# Tuning a minibinder against a cyanobacterial rhodanese-like protein

The target was a rhodanese-like domain-containing protein from Cyanophyceae. Its binding site was a largely hydrophobic surface, built around a helix rich in aromatic residues and bordered by loops.

Target sequence: MSQYADSSVLVDTQWLANHLNDPNVRIIEVDMSLEPYKNAHIPSAVFWNIFTDLLLPDLKMNWDAQAFEKLMARSGITNDTTVIAYGSYPGTGAWIFWLLKVFGHENARVLNGGYQKWKSEACPLLMRRLTLLMRSPAFKTLHFYAKLYLPITTILTHGL

Starting binder, 76 residues: MKVRIRYDGEEIEVDGSEEQLNLLKEVLRILKEEGDPGVSPAFDDDDDDDDDDDDYVIDVSEISSFFIELMLSAFE

Structure prediction before any mutation:
Amino acid sequence: MSQYADSSVLVDTQWLANHLNDPNVRIIEVDMSLEPYKNAHIPSAVFWNIFTDLLLPDLKMNWDAQAFEKLMARSGITNDTTVIAYGSYPGTGAWIFWLLKVFGHENARVLNGGYQKWKSEACPLLMRRLTLLMRSPAFKTLHFYAKLYLPITTILTHGL
Amino acid sequence: MKVRIRYDGEEIEVDGSEEQLNLLKEVLRILKEEGDPGVSPAFDDDDDDDDDDDDYVIDVSEISSFFIELMLSAFE
């Protein structure tokens, strides 16, 4: 488990599942489009778009520190916030951990096993609610998507 | 301080501060564990070089390659 990497950097899925409501922990989903996040995401996760939030139009890193600070602020991240990122692709969390350290945000950790392990262990997810679930006899999830017990997530529904 | 990375069939020498290179090594190790099990940093036993140059062999998925290219660009 944590024996394969520095234990001060990695957090286990169980740890993160127990800290979903911790105001000092911010979870970021980083992906190339919004659709995976809309379909399912870790509760309380905020979405970052790799291309529009982190890169320049020529696909090089955006090194503008003020732009990064604004992204962090609108994500509810302060210097004391532990940031843990994930995405649909392996390596996303490690890459964002690197980026955070480069910009001087020291409280960054990596989810051990990433989003894939989180899903395979049936850890909490907030899934897209189908407005027709009450009309489908195969579905009876009224209050939570799938098997989740979760608070109201921060909805970044900017016309999404 | 220098680290040599064998990546995508090429050798790339990365020069940076001890902090920057230690961070890069840690991230590459995590990418190996999470991404493609065929990727591993390689030790070359070519010598006892005291300047702490390390060789890393990286054979990664296309997405990990994208992230690695972005990280390497910080050392240019």

The binder's first helix laid L23, V27, I30 and L31 across a patch around target A94, F97 and W98. Its second helix gathered F67, L70, M71 and A74 around target W95 and W98. All structures and binding outcomes here were computed, and none was measured.

## Mutant 1: R29L, L70E, M71P

The R29L/L70E/M71P mutant's predicted engagement with the target faded sharply, so the start remained the running best. Binder L70 had rested against target L55, M61 and W95, and M71 against target W95 and W98, while R29 was peripheral. No reliable pose emerged. A charge in this greasy patch and a proline within the helix were both plausible causes.

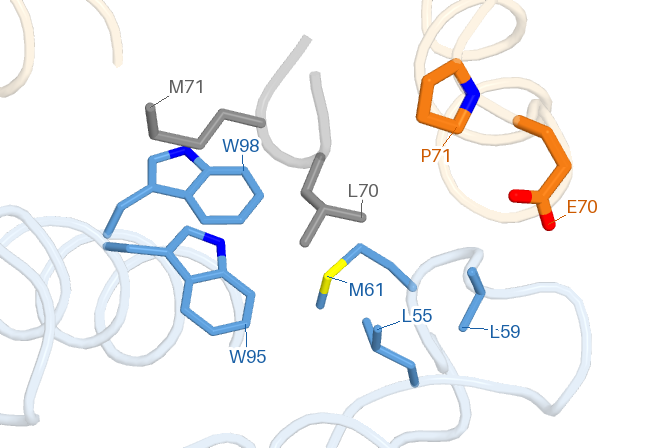
L70E and M71P overlaid on the earlier pose, with old side chains gray, new ones orange, and target residues including M61, W95 and W98 blue. The close-ups each come from a single predicted structure, whose polar contacts are dashed; the text goes by what most predictions agree on, which may be fewer bonds.

## Mutant 2: E33S, L70F, M71I

Computed against the running best, E33S/L70F/M71I was negative for binding. Binder E33 had no stable contact to lose, and the mutant could not be placed confidently. Positions 70 and 71 stayed hydrophobic, which suggested that shape also mattered beside the target's tryptophans.

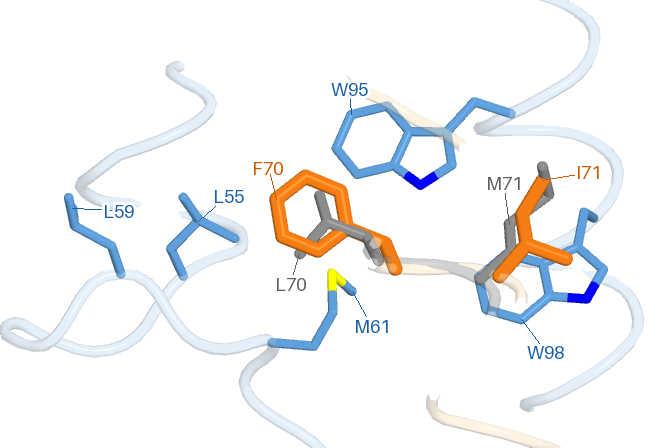
L70F and M71I beside target L55, M61, W95 and W98.

## Mutant 3: F66I, L70T

For F66I/L70T, predicted affinity rose relative to the running best. Binder F66 had only grazed target I50 and L55, whereas I66 settled against target F51. T70 gave up target L55 but kept M61 and W95, and hydrogen-bonded to the latter. Threonine's methyl and hydroxyl may have suited an indole, which offers both a nonpolar face and an NH. Binder F67 also gained target I50. Both changes were carried forward, their separate contributions unknown.

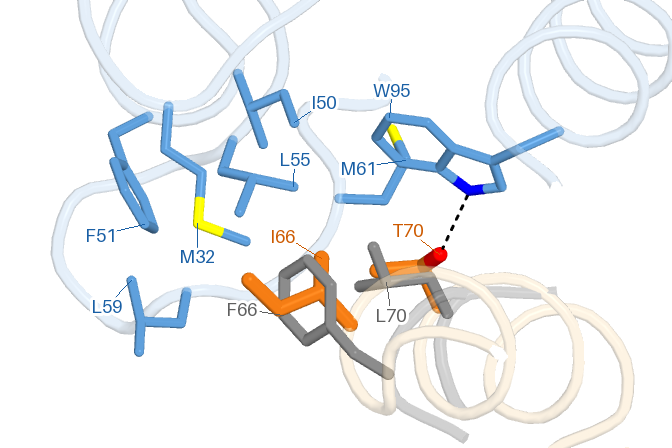
L70T and F66I with target I50, F51, M61 and W95.

## Mutant 4: V27T, E34R, M71F

With V27T/E34R/M71F, modelled engagement dropped steeply. Binder V27 had nestled among target A94, F97 and W98, M71 had spanned target W95 and W98, and E34 had skimmed the site's edge. Without a trustworthy pose, I could only suspect the added polarity at 27 or the rigid ring at 71.

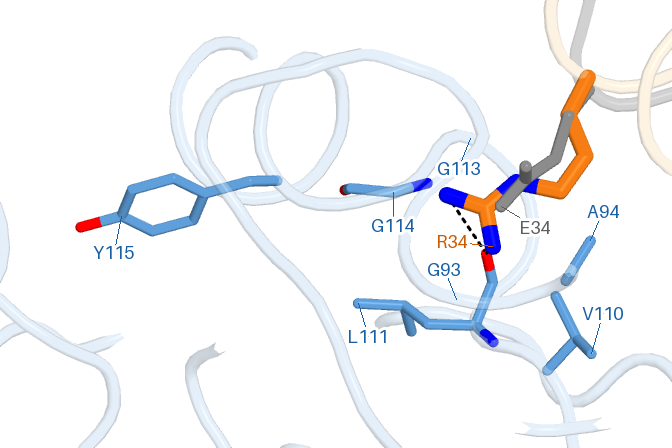
E34R near target A94, V110, G113 and G114.

## Mutant 5: V27W, I63H, M71Y

The computed outcome for V27W/I63H/M71Y was strongly negative, with no dependable pose. Binder I63 had leaned on target P90. Positions 27 and 71 both already touched target W98, so two large aromatics probably overcrowded that area.

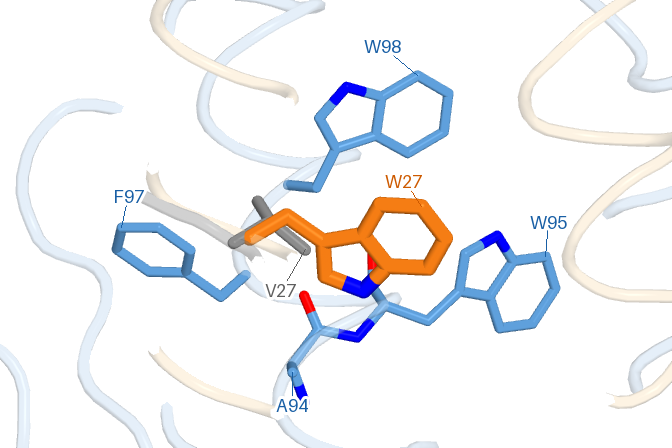
V27W facing target A94, W95, F97 and W98.

## Mutant 6: I30H, I63Y, F67Y

For I30H/I63Y/F67Y, expected affinity fell. Binder H30 kept target V9 and V110 and added L10, but lost A94 and F97, while Y63 let go of target P90. Y67 gained a hydrogen bond to target T92 and shed I50 and Y89. The new contacts apparently did not repay the combined loss of packing.

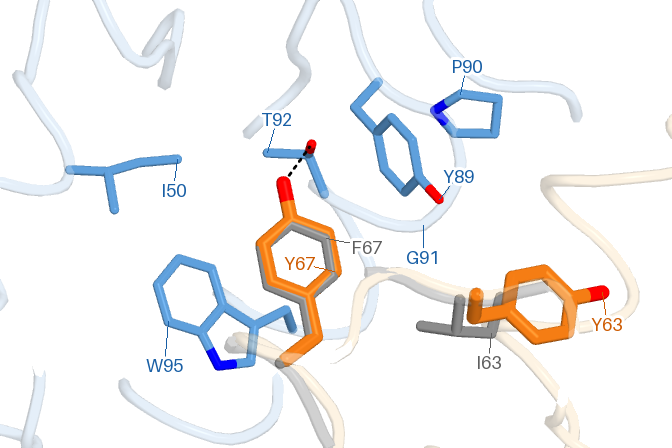
F67Y and I63Y near target Y89, P90 and T92, with the old binder overlaid on the new pose.

## Mutant 7: L31F, E33Y

The L31F/E33Y mutant's predicted engagement remained about steady, and neither change was kept. Binder F31 covered target G91 and A94 as leucine had, and position 33 stayed marginal. Binder E34 gained hydrogen bonds to the backbone of target G93 and A94, without evident benefit.

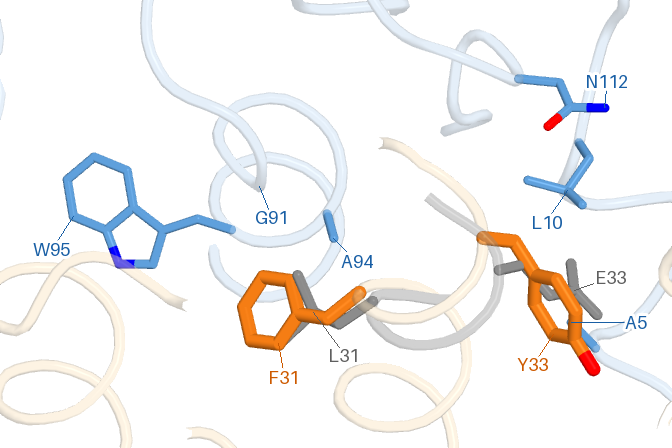
L31F and E33Y alongside target L10, G91, A94 and N112.

## Mutant 8: L23V, R29H, M71E

Against the running best, L23V/R29H/M71E computed as strongly negative and gave no credible pose. Binder L23 had reached target W98 and K101, while R29 had no regular partner. Valine may have been too short, and glutamate at 71 would likely have been costly to bury against the target's tryptophans.

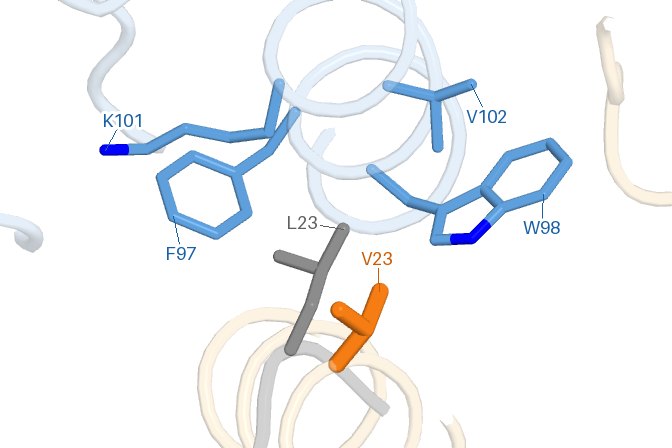
L23V overlaid on the earlier pose, beside target W98 and K101.

## Mutant 9: V27T, F67S, A74G

For V27T/F67S/A74G, predicted affinity fell a long way, and the placement was uncertain. Binder F67 had contacted target I50, Y89, G91, T92 and W95, and A74 had met target W63 and W98. All three changes removed nonpolar surface, and glycine may also have loosened the second helix.

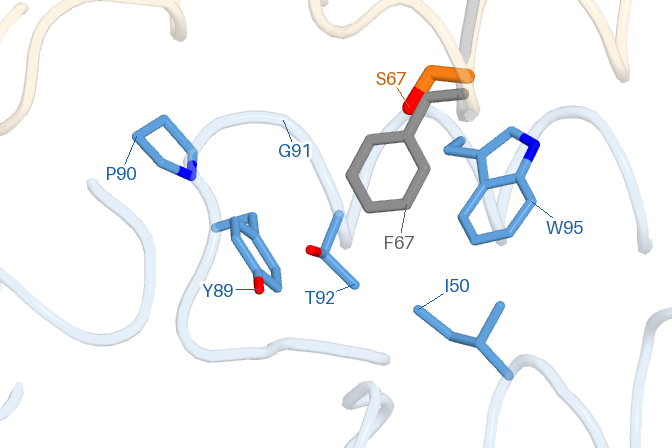
F67S among target I50, Y89, T92 and W95.

## Mutant 10: V27A, E33A, F67R

Modelled engagement faded greatly with V27A/E33A/F67R, and the binder shifted. A27 retained only target W98, and A33 lost a glancing touch on target L10. R67 kept target W95 and hydrogen-bonded to the P90 backbone, but lacked the ring's broad packing. Binder E26 and I30 also came off target F97, consistent with a poorly seated first helix.

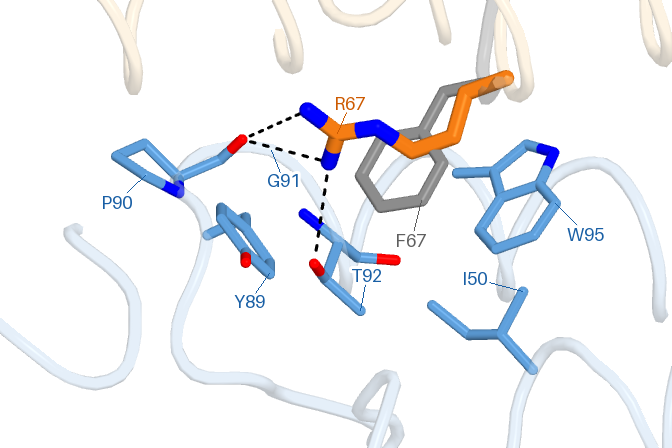
F67R with target Y89, P90 and W95.

## Mutant 11: I30L, L31E, G38N

The computed result for I30L/L31E/G38N was negative for binding. Binder L30 traded target A94 for L10, E31 kept target G91 but also lost A94, and position 38 stayed out of contact. Uncovering that alanine and bringing a charge nearby may have outweighed new hydrogen bonds from binder E33 and E34.

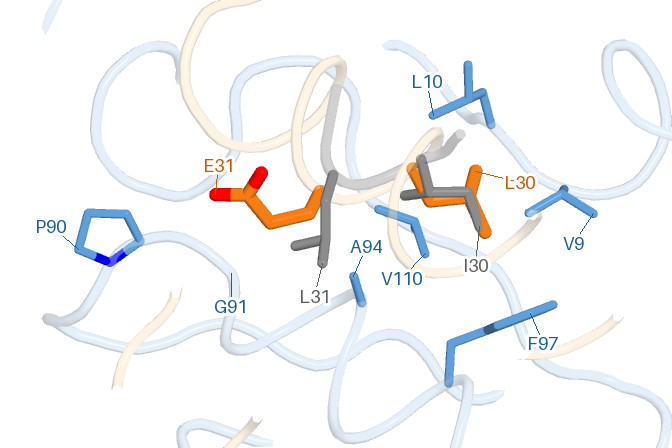
I30L and L31E around target V9, G91, A94 and V110.

## Mutant 12: E26K, A74L

For E26K/A74L, predicted affinity stayed roughly level, leaving the running best in place. Binder L74 added target V102 to W63 and W98, but K26 lost the glutamate's contact with target F97. The pose moved, taking binder I30 off target F97 and V110, so gains and losses may have cancelled.

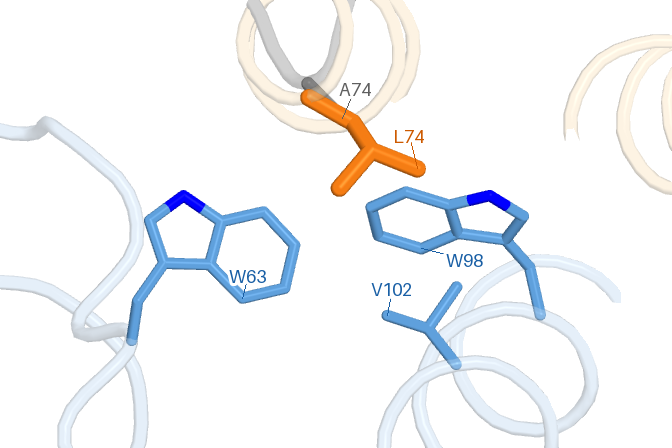
A74L next to target W63, W98 and V102.

## Mutant 13: R29K, F67L, M71R

The R29K/F67L/M71R mutant's expected engagement weakened drastically, with no convincing pose. Binder position 29 lay outside the interface. Likelier causes were the loss of the ring at 67 and a charge where methionine had lain against target W95 and W98.

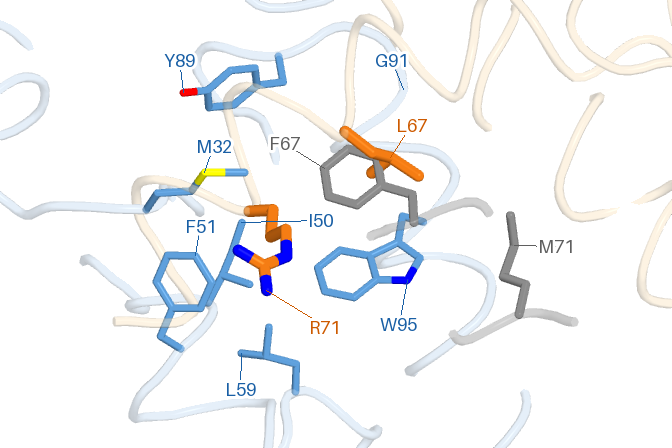
F67L and M71R overlaid on the earlier pose, near target I50, Y89 and W95.

## Mutant 14: F67Y, S73D, A74S

Computed against the running best, F67Y/S73D/A74S was positive for binding, and all three changes were carried forward. Binder position 73, previously unpartnered, formed a salt bridge with target K60. S74 preserved alanine's contacts with target W63 and W98, and Y67 again exchanged target I50 and Y89 for a hydrogen bond to T92. The charge pair was an appealing explanation, though it was not tested alone.

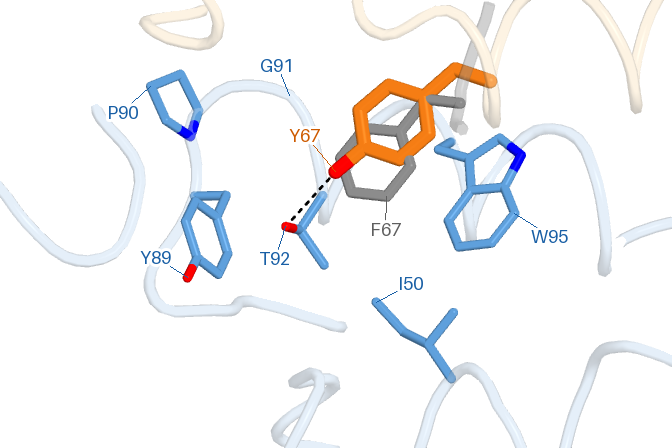
F67Y beside target G91, T92 and W95.

## Mutant 15: L31F, G35L, Y67F

For L31F/G35L/Y67F, predicted affinity rose, giving a new running best. Binder F67 surrendered the bond to target T92 and recovered I50 and Y89. F31 kept target G91 and A94, and L35 brushed target P90 where glycine had made no lasting contact. Binder E34 gained packing against target P90 and a hydrogen bond to the G91 backbone. Since mutant 7, which included L31F, had been level, the other two changes seemed likelier contributors.

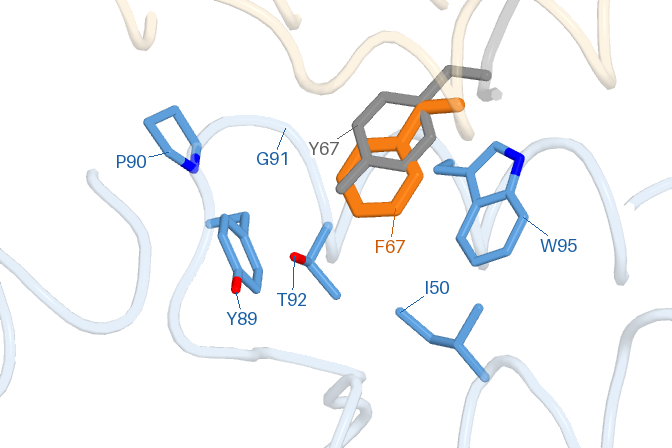
Y67F amid target I50, Y89, T92 and W95.

## Mutant 16: E26K, V27T, D49E

With E26K/V27T/D49E, modelled engagement faded. Binder K26 held on to target F97 and added a salt bridge to D6, while position 49 remained uninvolved. However, T27 lost target F97, and binder E34 lost its bond to target G91. Those losses seemingly counted for more than the new charge pair.

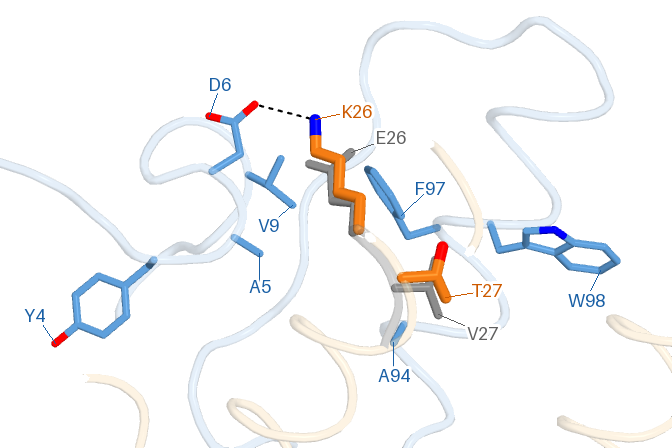
V27T and E26K near target D6, A94, F97 and W98.

## Mutant 17: V27T, D59E

The computed outcome for V27T/D59E was negative for binding. Binder position 59 had no steady contact before or after, making this the cleanest look at V27T. Threonine again kept target A94 and W98 but lost F97. Because it is close to valine in size, the likely problem was a hydroxyl replacing a methyl in a hydrophobic spot.

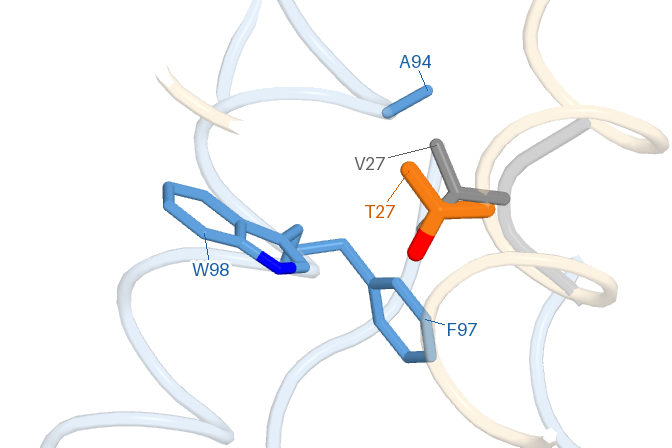
V27T against target A94, F97 and W98.

## What this target wanted

Mutant 15 was the overall best, with far better predicted binding than the start and a confidently modelled interface. It carried L31F, G35L, F66I, L70T, S73D and A74S.

Final sequence: MKVRIRYDGEEIEVDGSEEQLNLLKEVLRIFKEELDPGVSPAFDDDDDDDDDDDDYVIDVSEISSIFIETMLDSFE

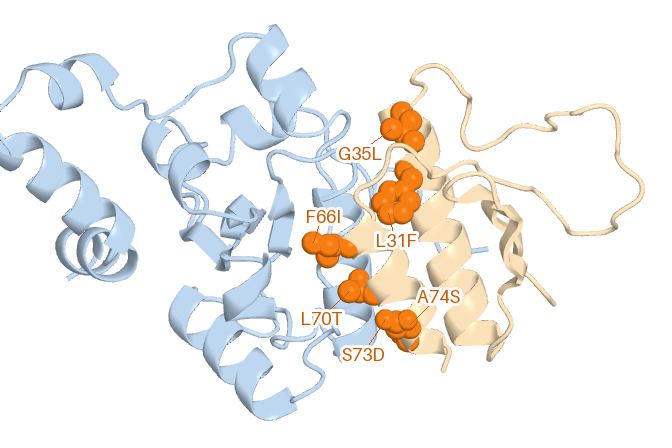
The final complex, with the target pale blue, the binder pale orange and side chains that differ from the start as orange spheres.

On the binder's first helix, the predictions favored a nonpolar face: L23, V27, I30, and leucine or phenylalanine at 31. On the second, they favored an aromatic ring at 67 and flexible methionine at 71, both against target W95. Around that core, the best design placed I66 on target F51, a hydrogen-bonding T70 by target W95, and acidic D73 opposite target K60. Binder position 74 accommodated alanine, serine or leucine.

The predictions argued against polarity or a different size at 27, histidine at 30, charge at 31, and non-aromatic residues at 67. Every mutant that replaced M71 also lost a reliable pose. Because changes always came in groups, these preferences remained inferences, best supported for keeping V27 and M71.